Fitting an antibody to the strands and loops of a cupin domain

A protein surface that mixes opposite charges with small hydrophobic patches poses an awkward chemical problem. Covering the greasy side chains releases water, but covering a charge without offering it a partner costs energy. The target here, a cupin type-2 domain-containing protein from Halothiobacillus diazotrophicus, presents such a surface to an antibody Fv.

Target sequence: MPDRQSYLNHRMEAETIDHGNGIIERCLMVPERHAITHCRLTELVIEPDRIANWPEGATDSERIWHVIDGAGLMTRDTDQFAIVPGDVIHIARGIAHQVHSRGQRPLQLLCVTCPTGDQPAAPSASSPN

Starting design: VH: EVKLLESGPGLVAPSESLSITCTISGFSVTGAIISWIRQPPGKGLEWLGVIIGEDQKFFNSLFKSRLSITRDNSKSQVFLEMDSLQTDDTAMYYCAKEDEETYSLYWGQGTSVTVSS VL: EIVMTQSPKFMSTSIGDRVNITCKATQNVRNLLTWYQQKPGQSPQALIFLASKRETGVPARFTGSGSGTDFTLTINNVKSEDLADYFCLQFSYVEETFGSGTKLEIK

Predicted starting complex, target first:
């Protein structure tokens, strides 16, 4: 009998990774603990004025970010743009990206990370800065 | 009540520098997003730049080499500096705060700067 | 750079009329566009945020529409206090740009 916790979670009960510098990541649905096999679903929360940075991108995966709350200034490769709640951003494998949490509320992102080859879903391709 | 008040030199000679102070009350300047905009007489609005957080600054590419924006949190002030002024830099200069929910700018009253010999 | 072109540049209208002011972007700015009103001798004030939402205290006769590259500010039932310059602002990219502006005069 599959354990319900393998397919049902709540963000407030989720395992949390503290990346330091005001950046936390909640493991909402991840292969290490849940029934998902090909992708990771996490929540990234970035405190005001903090920067999360992936200067080489994710070598083996692509990402989708969905902005839930707060605002940010994103750099994707060489393109810089504002992100606000409701925005969805695709980040292809190997694309450098960063986000600056702007304003006085934390930036809250729903993050999907999917491998682009035969390898299992990796943890974050790198810790933000 | 949110207030922004610009204070500048009024009259500046050509080739000199401009320094404008934005004095802020009614909100914390720390972490606030402050933009600078100018309006030449009888003309439209020109976005000059923005300071975001402690160190992030972005400028209009046409003016970038001449502009500086700094912040003093202890005085609740933001500063605009512009070098090598010419007569076409004559304008009303504004600072403005971005609202966190609407992203709309809340503007100061402006300060007039005339560049004339 | 994203250029924002407003039309018309000038408009003379009568009280009670319906006015449309357009703003066209050279690139897609999503709905990250704000309309500002600047009455004579005053600083600009926001009317419409996120392309279509009215700011608090703005009369319902002001409406905004559009997304992407084409935006419209509509003023229904124009009143004498609507004499102003109107500007759009895109903030989709780090370098923000104002529209060229529209001066509205009341006959």
């Amino acid at each position: 009998m599959p354990d319900r916790q393998s397919y049902l979670n709540h963000r407030m009960e989720a395992e949390t990774i503290d990346h330091g510098n005001g950046i936390i990541e909640r493991c909402l649905m991840v292969p290490e603990r849940h029934a998902i096999t090909h992708c990771r679903l996490t929540e990234l929360v970035i405190e005001p004025d903090r920067i999360a940075n992936w200067p080489e991108g994710a070598t083996d995966s692509e990402r989708i970010w969905h902005v839930i709350d707060g605002a940010g200034l994103m750099t994707r490769d060489t393109d810089q743009f504002a992100i606000v709640p409701g925005d969805v951003i695709h980040i292809a494998r190997g694309i450098a990206h960063q986000v600056h949490s702007r304003g006085q509320r934390p930036l809250q992102l729903l993050c999907v990370t999917c491998p682009t080859g035969d390898q299992p879903a990796a943890p974050s391709a790198s810790s933000p800065n | 009540e949110v207030k922004l008040l610009e204070s500048g030199p009024g009259l500046v000679a050509p080739s000199e520098s401009l320094s404008i102070t934005c004095t802020i009350s009614g909100f914390s300047v720390t972490g606030a997003i402050i933009s600078w905009i100018r309006q030449p007489p009888g003309k439209g609005l020109e976005w000059l730049g923005v300071i975001i957080g402690e160190d992030q600054k972005f400028f209009n590419s046409l003016f970038k080499s001449r502009l500086s924006i700094t912040r003093d949190n202890s005085k609740s002030q933001v500063f605009l500096e512009m070098d090598s002024l010419q007569t076409d830099d004559t304008a009303m200069y504004y600072c403005a705060k971005e609202d966190e929910e609407t992203y709309s700018l809340y503007w100061g009253q402006g300060t007039s700067v005339t560049v004339s010999s | 750079e994203i250029v924002m072109t407003q039309s018309p540049k000038f408009m003379s209208t009568s009280i009670g009329d319906r006015v449309n002011i357009t703003c066209k972007a050279t690139q897609n700015v999503r709905n990250l566009l704000t309309w500002y009103q600047q009455k004579p001798g005053q600083s600009p004030q926001a009317l419409i945020f996120l392309a279509s939402k009215r700011e608090t205290g703005v009369p319902a006769r002001f409406t905004g529409s559009g997304s992407g590259t084409d935006f419209t500010l509509t003023i229904n039932n124009v009143k004498s206090e609507d004499l102003a310059d109107y500007f759009c602002l895109q903030f989709s990219y780090v370098e923000e740009t104002f529209g060229s502006g529209t001066k509205l005069e009341i006959k």

Every structure and binding effect described here is computed rather than measured. Antibody residues are labelled VH or VL, and unlabelled residues belong to the target. Numbering is sequential along each chain and follows no antibody scheme. Each mutant is built from, and compared with, the best design so far, called the incumbent.

Mutant 1. The binder is changed by putting asparagine in place of VH Glu54, leucine in place of VH Glu98, tryptophan in place of VL Ser92 and leucine in place of VL Tyr93. What follows for predicted binding is severe impairment. In the incumbent, VH Glu54 makes a backbone hydrogen bond to Asp49 despite their like charges, VH Glu98 pairs with Arg102, VL Ser92 bonds backbone to backbone with Ala82, and VL Tyr93 rests against Phe81. The mutant cannot be placed reliably on the target. Losing the salt bridge may outweigh any relief of repulsion, but no single edit can be blamed.

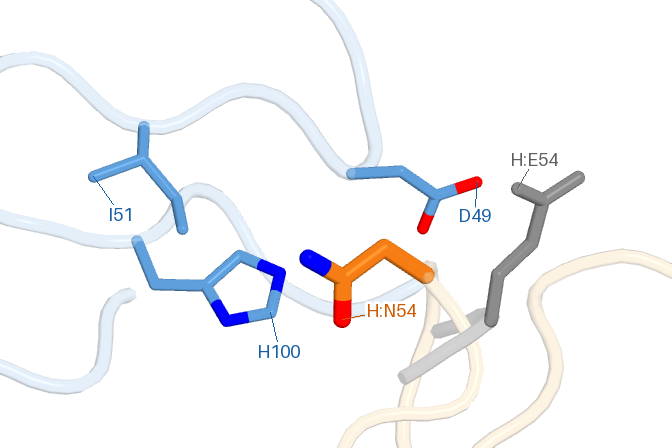
Asparagine in place of VH Glu54, with the old side chain gray, the new one orange, and the target's Asp49, Ile51 and His100 blue. Throughout, dashed lines are the polar contacts of just the one model drawn; the discussion ignores those that don't recur across predictions.

Mutant 2. With tyrosine in place of VL Arg30, predicted affinity sinks far below the incumbent's. This CDR-L1 arginine forms a salt bridge with Asp87 and a hydrogen bond to the Ala82 backbone. Tyrosine cannot supply the positive charge, and no dependable bound structure emerges. Because the edit comes alone, it suggests that the arginine is an anchor.

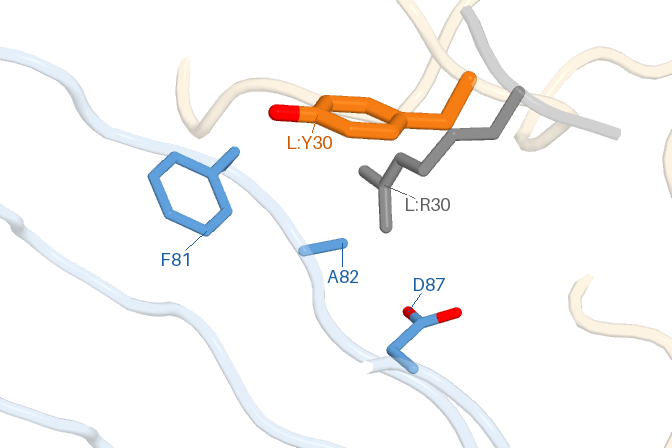
Tyrosine in place of VL Arg30, shown with the target's Phe81, Ala82 and Asp87.

Mutant 3. With arginine in place of VL Tyr93, computed affinity increases relative to the incumbent. This CDR-L3 position trades aromatic packing against Phe81 for a salt bridge with Asp79 and a hydrogen bond to the Gln80 backbone. Elsewhere, VH Glu101 pairs with Arg105, while VL Val94 loses contact with Gln80. Reaching the acid appears to be worth more than covering the ring. This mutant becomes the incumbent.

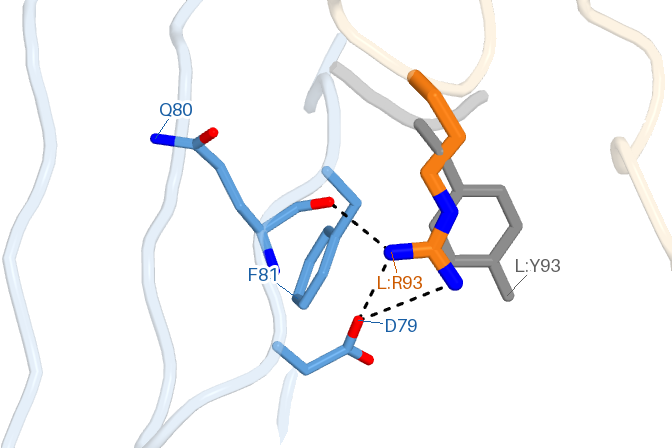
Arginine in place of VL Tyr93, shown with the target's Asp79, Gln80 and Phe81.

Mutant 4. The edits are asparagine in place of VH Gly31, tryptophan in place of VH Ile33, lysine in place of VH Glu100 and isoleucine in place of VL Val94. Versus the incumbent, this is predicted to be the stronger binder. In CDR-H1, VH Asn31 meets Asp49, and VH Trp33 spans Leu73, His100 and Arg102, where isoleucine reached Arg102 and Gly103. In CDR-H3, VH Lys100 keeps the packing against Gly103 and Gln104, and its reversed charge allows a salt bridge with Asp49. VL Ile94 retains Leu73 and adds packing and a backbone hydrogen bond with Gln80. Broader coverage and better charge matching plausibly outweigh the backbone hydrogen bonds lost from VH Ser28, VH Thr30 and VH Glu54, though the credit cannot be divided. All four edits carry forward.

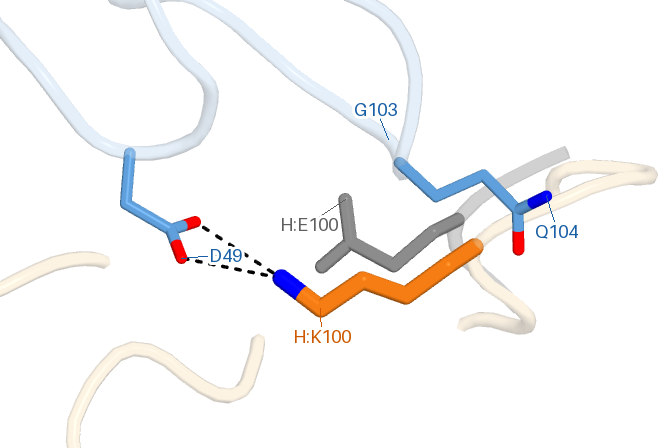
Lysine in place of VH Glu100, with the old binder laid onto the new pose beside the target's Asp49, Gly103 and Gln104.

Mutant 5. The binder receives methionine in place of VH Trp33, leucine in place of VH Glu98, aspartate in place of VH Tyr103 and tryptophan in place of VL Phe91. The predicted result is a large loss of binding. The salt bridge to Arg102 moves from VH Glu98 to VH Asp103, and VL Trp91 gains packing against Ala82, Val84 and Arg102. However, VH Met33 misses Leu73 and His100, VH Phe58 leaves Leu73, and VH Gln56 loses its hydrogen bond to His100. New partners for Arg102 apparently cannot make up for a looser fit along the strands.

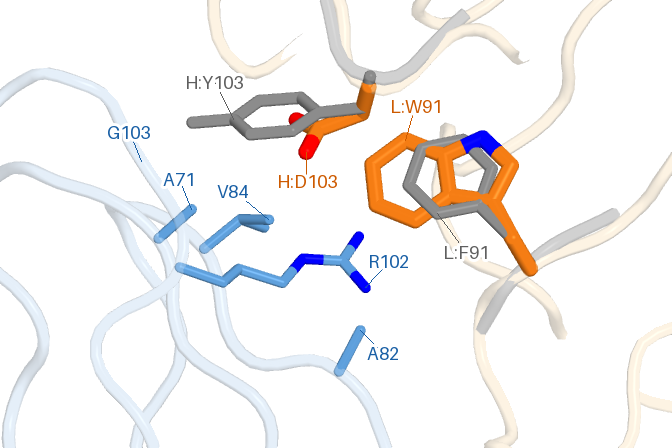
Aspartate in place of VH Tyr103 and tryptophan in place of VL Phe91, shown with the target's Ala71, Ala82, Val84, Arg102 and Gly103.

Mutant 6. With phenylalanine in place of VH Trp33, valine in place of VH Lys100 and glutamine in place of VL Asn31, modelled affinity falls far below the incumbent's. The smaller ring reaches only Arg102, and VH Phe58 again leaves Leu73. Valine still lies against Gly103 and Gln104 but gives up the Asp49 salt bridge and the backbone bond to Gln104. VL position 31 grazes Val84 either way, so the VH edits are the likelier causes.

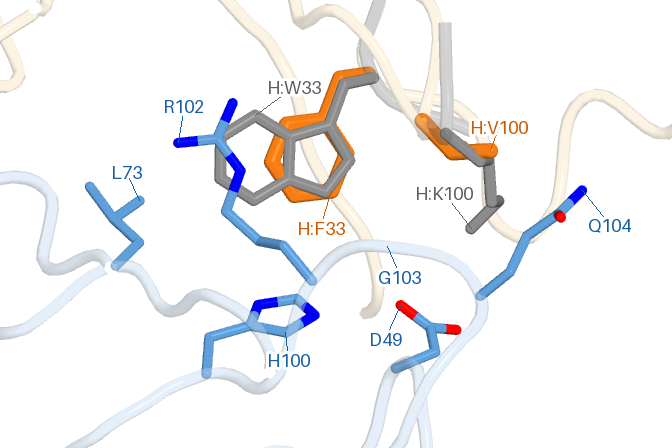
Phenylalanine in place of VH Trp33 and valine in place of VH Lys100, shown with target residues including Asp49, Leu73, Arg102 and Gln104.

Mutant 7. The edits are histidine in place of VH Glu101, methionine in place of VH Tyr103, asparagine in place of VL Arg30 and glutamine in place of VL Phe91. With the incumbent as reference, predicted affinity decreases sharply. Beforehand, VH Glu101 hydrogen-bonds to Gln104 and VH Tyr103 covers Ala71 and Arg102. The new arrangement is too uncertain to read. Removing the arginine that pairs with Asp87 could be enough, as mutant 2 suggests, although the other edits may contribute.

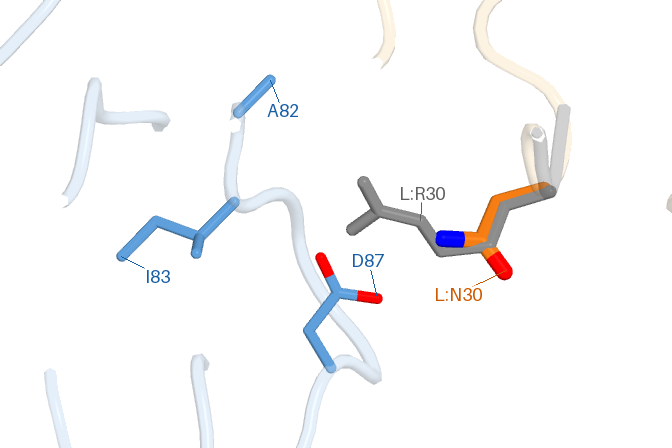
Asparagine in place of VL Arg30, laid onto the incumbent's pose beside the target's Ala82, Ile83 and Asp87.

Mutant 8. Serine in place of VH Gly53 gives a binder predicted to be about as good as the incumbent. Both residues merely brush His100 from CDR-H2, so the small hydroxyl side chain seems to fit without finding a partner. The incumbent stays.

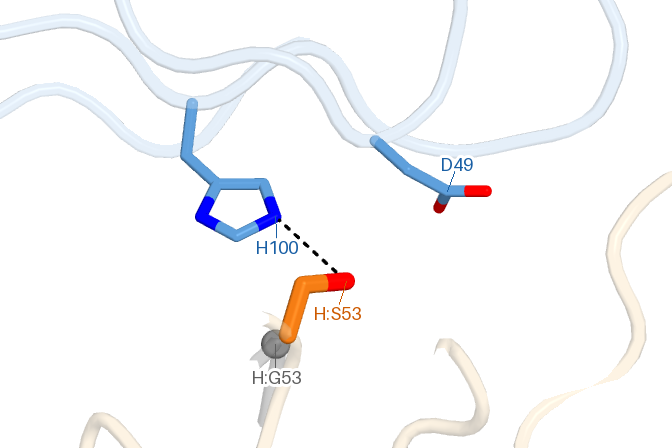
Serine in place of VH Gly53, shown with the target's Asp49 and His100.

Mutant 9. The binder is changed by putting tyrosine in place of VL Asn31, with essentially no net effect on computed binding. Where asparagine hardly reaches Val84, tyrosine lies against it and hydrogen-bonds to the Pro85 backbone. Meanwhile, VH Trp33 loses contact with His100. The changes may offset each other, and the edit is not kept.

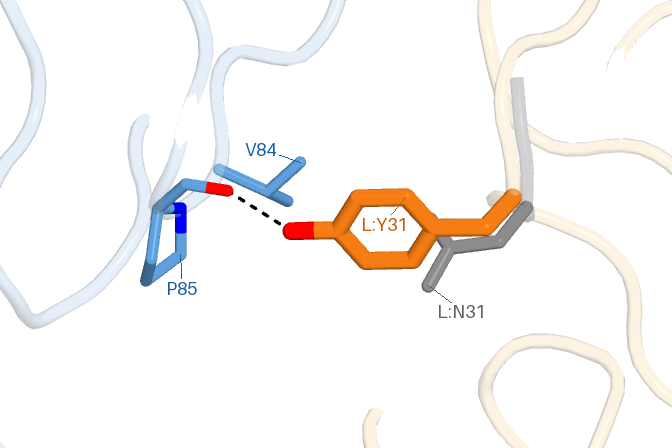
Tyrosine in place of VL Asn31, shown with the target's Val84 and Pro85.

Mutant 10. With lysine in place of VL Phe91, affinity is expected to drop below the incumbent's. The CDR-L3 phenylalanine makes only glancing contact with Ala82 and Arg102, but lysine brings a positive charge close to that arginine. Repulsion is the likely explanation: even a position that offers little contact can impose a penalty.

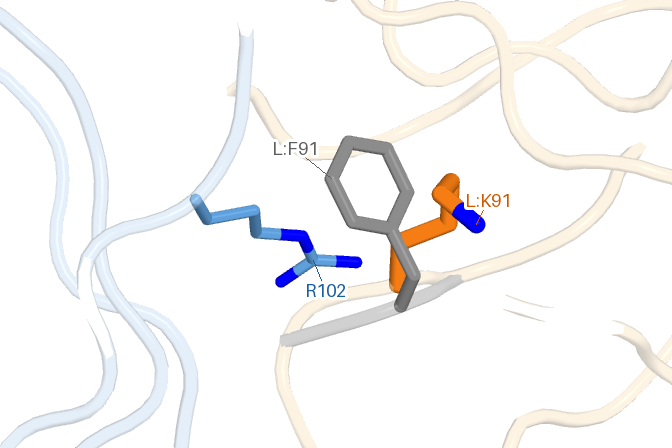
Lysine in place of VL Phe91, shown with the target's Arg102.

Mutant 11. The edits are leucine in place of VH Ile52, arginine in place of VH Tyr103, valine in place of VL Phe91 and alanine in place of VL Ser92. Computed affinity decreases greatly relative to the incumbent. The original residues include a packing partner for His100, VH Ile52, and a backbone partner for Ala82, VL Ser92. Swapping the ring beside Arg102 for another arginine could cause repulsion, but without a trustworthy pose this remains conjecture.

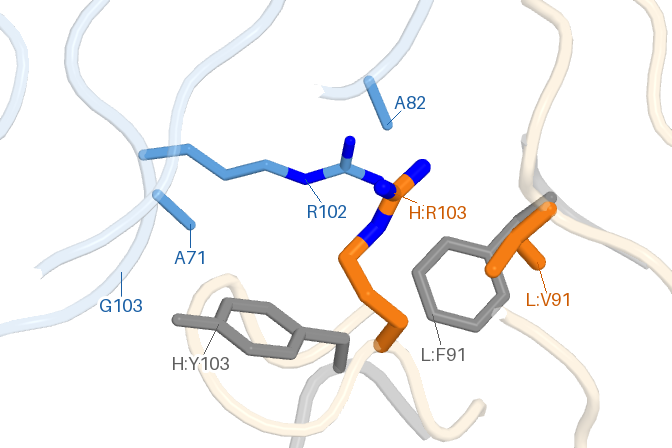
Arginine in place of VH Tyr103 and valine in place of VL Phe91, laid onto the incumbent's pose beside the target's Ala71, Ala82, Arg102 and Gly103.

Mutant 12. This mutant has isoleucine in place of VH Trp33, leucine in place of VH Gln56, tyrosine in place of VL Arg30 and asparagine in place of VL Glu96. Versus the incumbent, it is predicted to be by far the weaker binder. Its placement is unresolved, but it lacks the broad tryptophan ring and the amide that hydrogen-bonds to Gln98 and His100. It also repeats the edit from mutant 2, which might alone account for the drop.

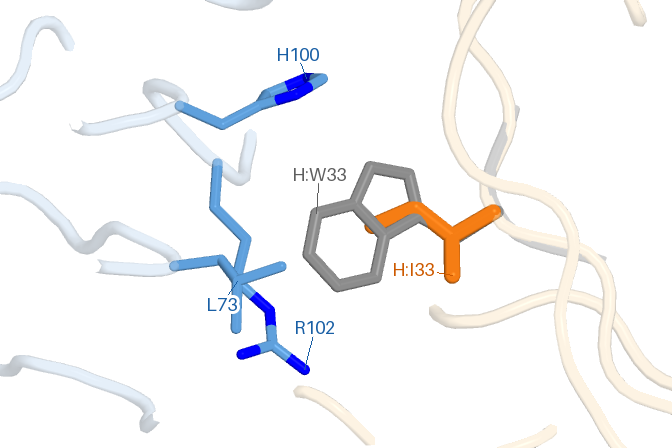
Isoleucine in place of VH Trp33, laid onto the incumbent's pose beside the target's Leu73, His100 and Arg102.

Mutant 13. The binder receives serine in place of VH Gly53, phenylalanine in place of VH Tyr103 and proline in place of VL Glu95. What follows is a predicted enhancement of binding. VH Ser53 now touches Asp49, and VH Phe103 adds Gly103 to the tyrosine's contacts with Ala71 and Arg102. VH Glu54 settles against Ile51, and VH Gln56 packs against His100 as VH Trp33 leaves it. VL position 95 has no stable target contact before or after, though proline might stiffen CDR-L3. Since serine alone changes little in mutant 8, the gain probably needs at least one of the other edits. All three carry forward.

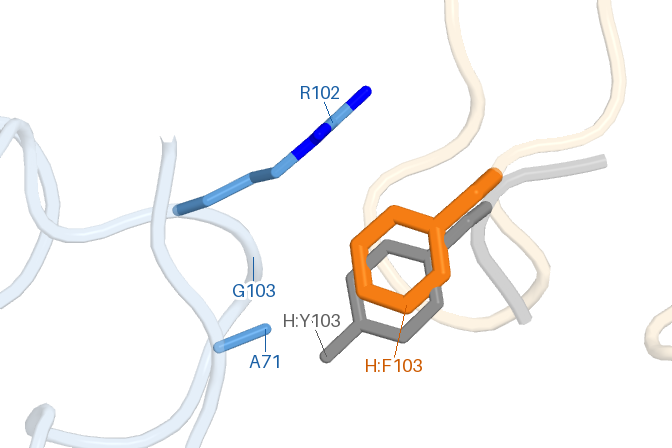
Phenylalanine in place of VH Tyr103, shown with the target's Ala71, Arg102 and Gly103.

Mutant 14. With serine in place of VH Thr30, histidine in place of VH Trp33, glutamate in place of VH Lys100 and tyrosine in place of VL Arg93, predicted affinity sinks far below the incumbent's. Histidine hydrogen-bonds to Asp49 but abandons Leu73 and Arg102. VH Glu100 still contacts Gly103 and Gln104, and VL Tyr93 returns to Phe81, yet the salt bridges to Asp49 and Asp79 are gone. These losses probably matter more than the edit at VH position 30, which has no lasting contact in either form.

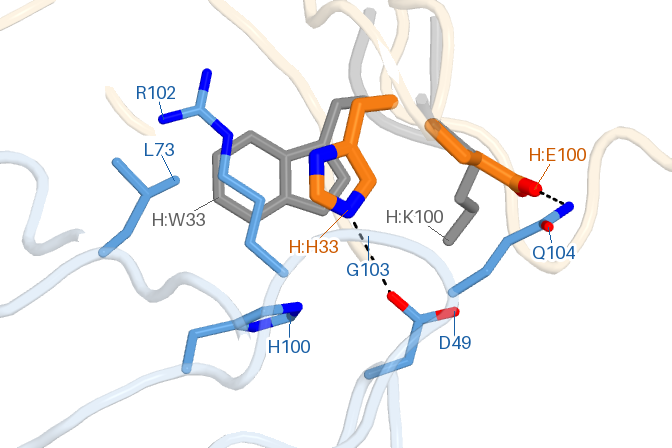
Glutamate in place of VH Lys100 and histidine in place of VH Trp33, shown with target residues including Asp49, Leu73, Arg102 and Gln104.

The best design overall is mutant 13, which has a confidently modelled interface and is predicted to bind far better than the start. Its new residues are VH Asn31, VH Trp33, VH Ser53, VH Lys100, VH Phe103, VL Arg93, VL Ile94 and VL Pro95.

Final design: VH: EVKLLESGPGLVAPSESLSITCTISGFSVTNAWISWIRQPPGKGLEWLGVIISEDQKFFNSLFKSRLSITRDNSKSQVFLEMDSLQTDDTAMYYCAKEDKETFSLYWGQGTSVTVSS VL: EIVMTQSPKFMSTSIGDRVNITCKATQNVRNLLTWYQQKPGQSPQALIFLASKRETGVPARFTGSGSGTDFTLTINNVKSEDLADYFCLQFSRIPETFGSGTKLEIK

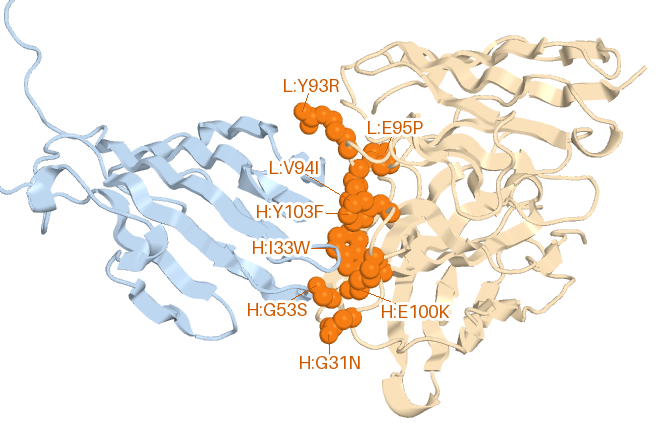
The whole final complex, with the target pale blue, the binder pale orange and the side chains that differ from the start as orange spheres.

Against this target, the predictions favor long, positively charged side chains facing the acids. Single edits support VL Arg30 opposite Asp87 and VL Arg93 opposite Asp79. Grouped edits suggest the same for VH Lys100 opposite Asp49, and also point to a broad aromatic at VH position 33 to span Leu73 and Arg102.

The favored model gives Arg102 an acid, VH Glu98, and a neutral ring, VH Phe103. Along the strands, hydrophobic VH Phe58 and VL Ile94 cover Leu73, VH Ile52 and VH Gln56 meet His100, and VL Ser92 and VL Ile94 bond to the target's backbone. The predictions argue against removing the partners of the target's acids, shrinking VH Trp33, or placing a positive charge beside Arg102.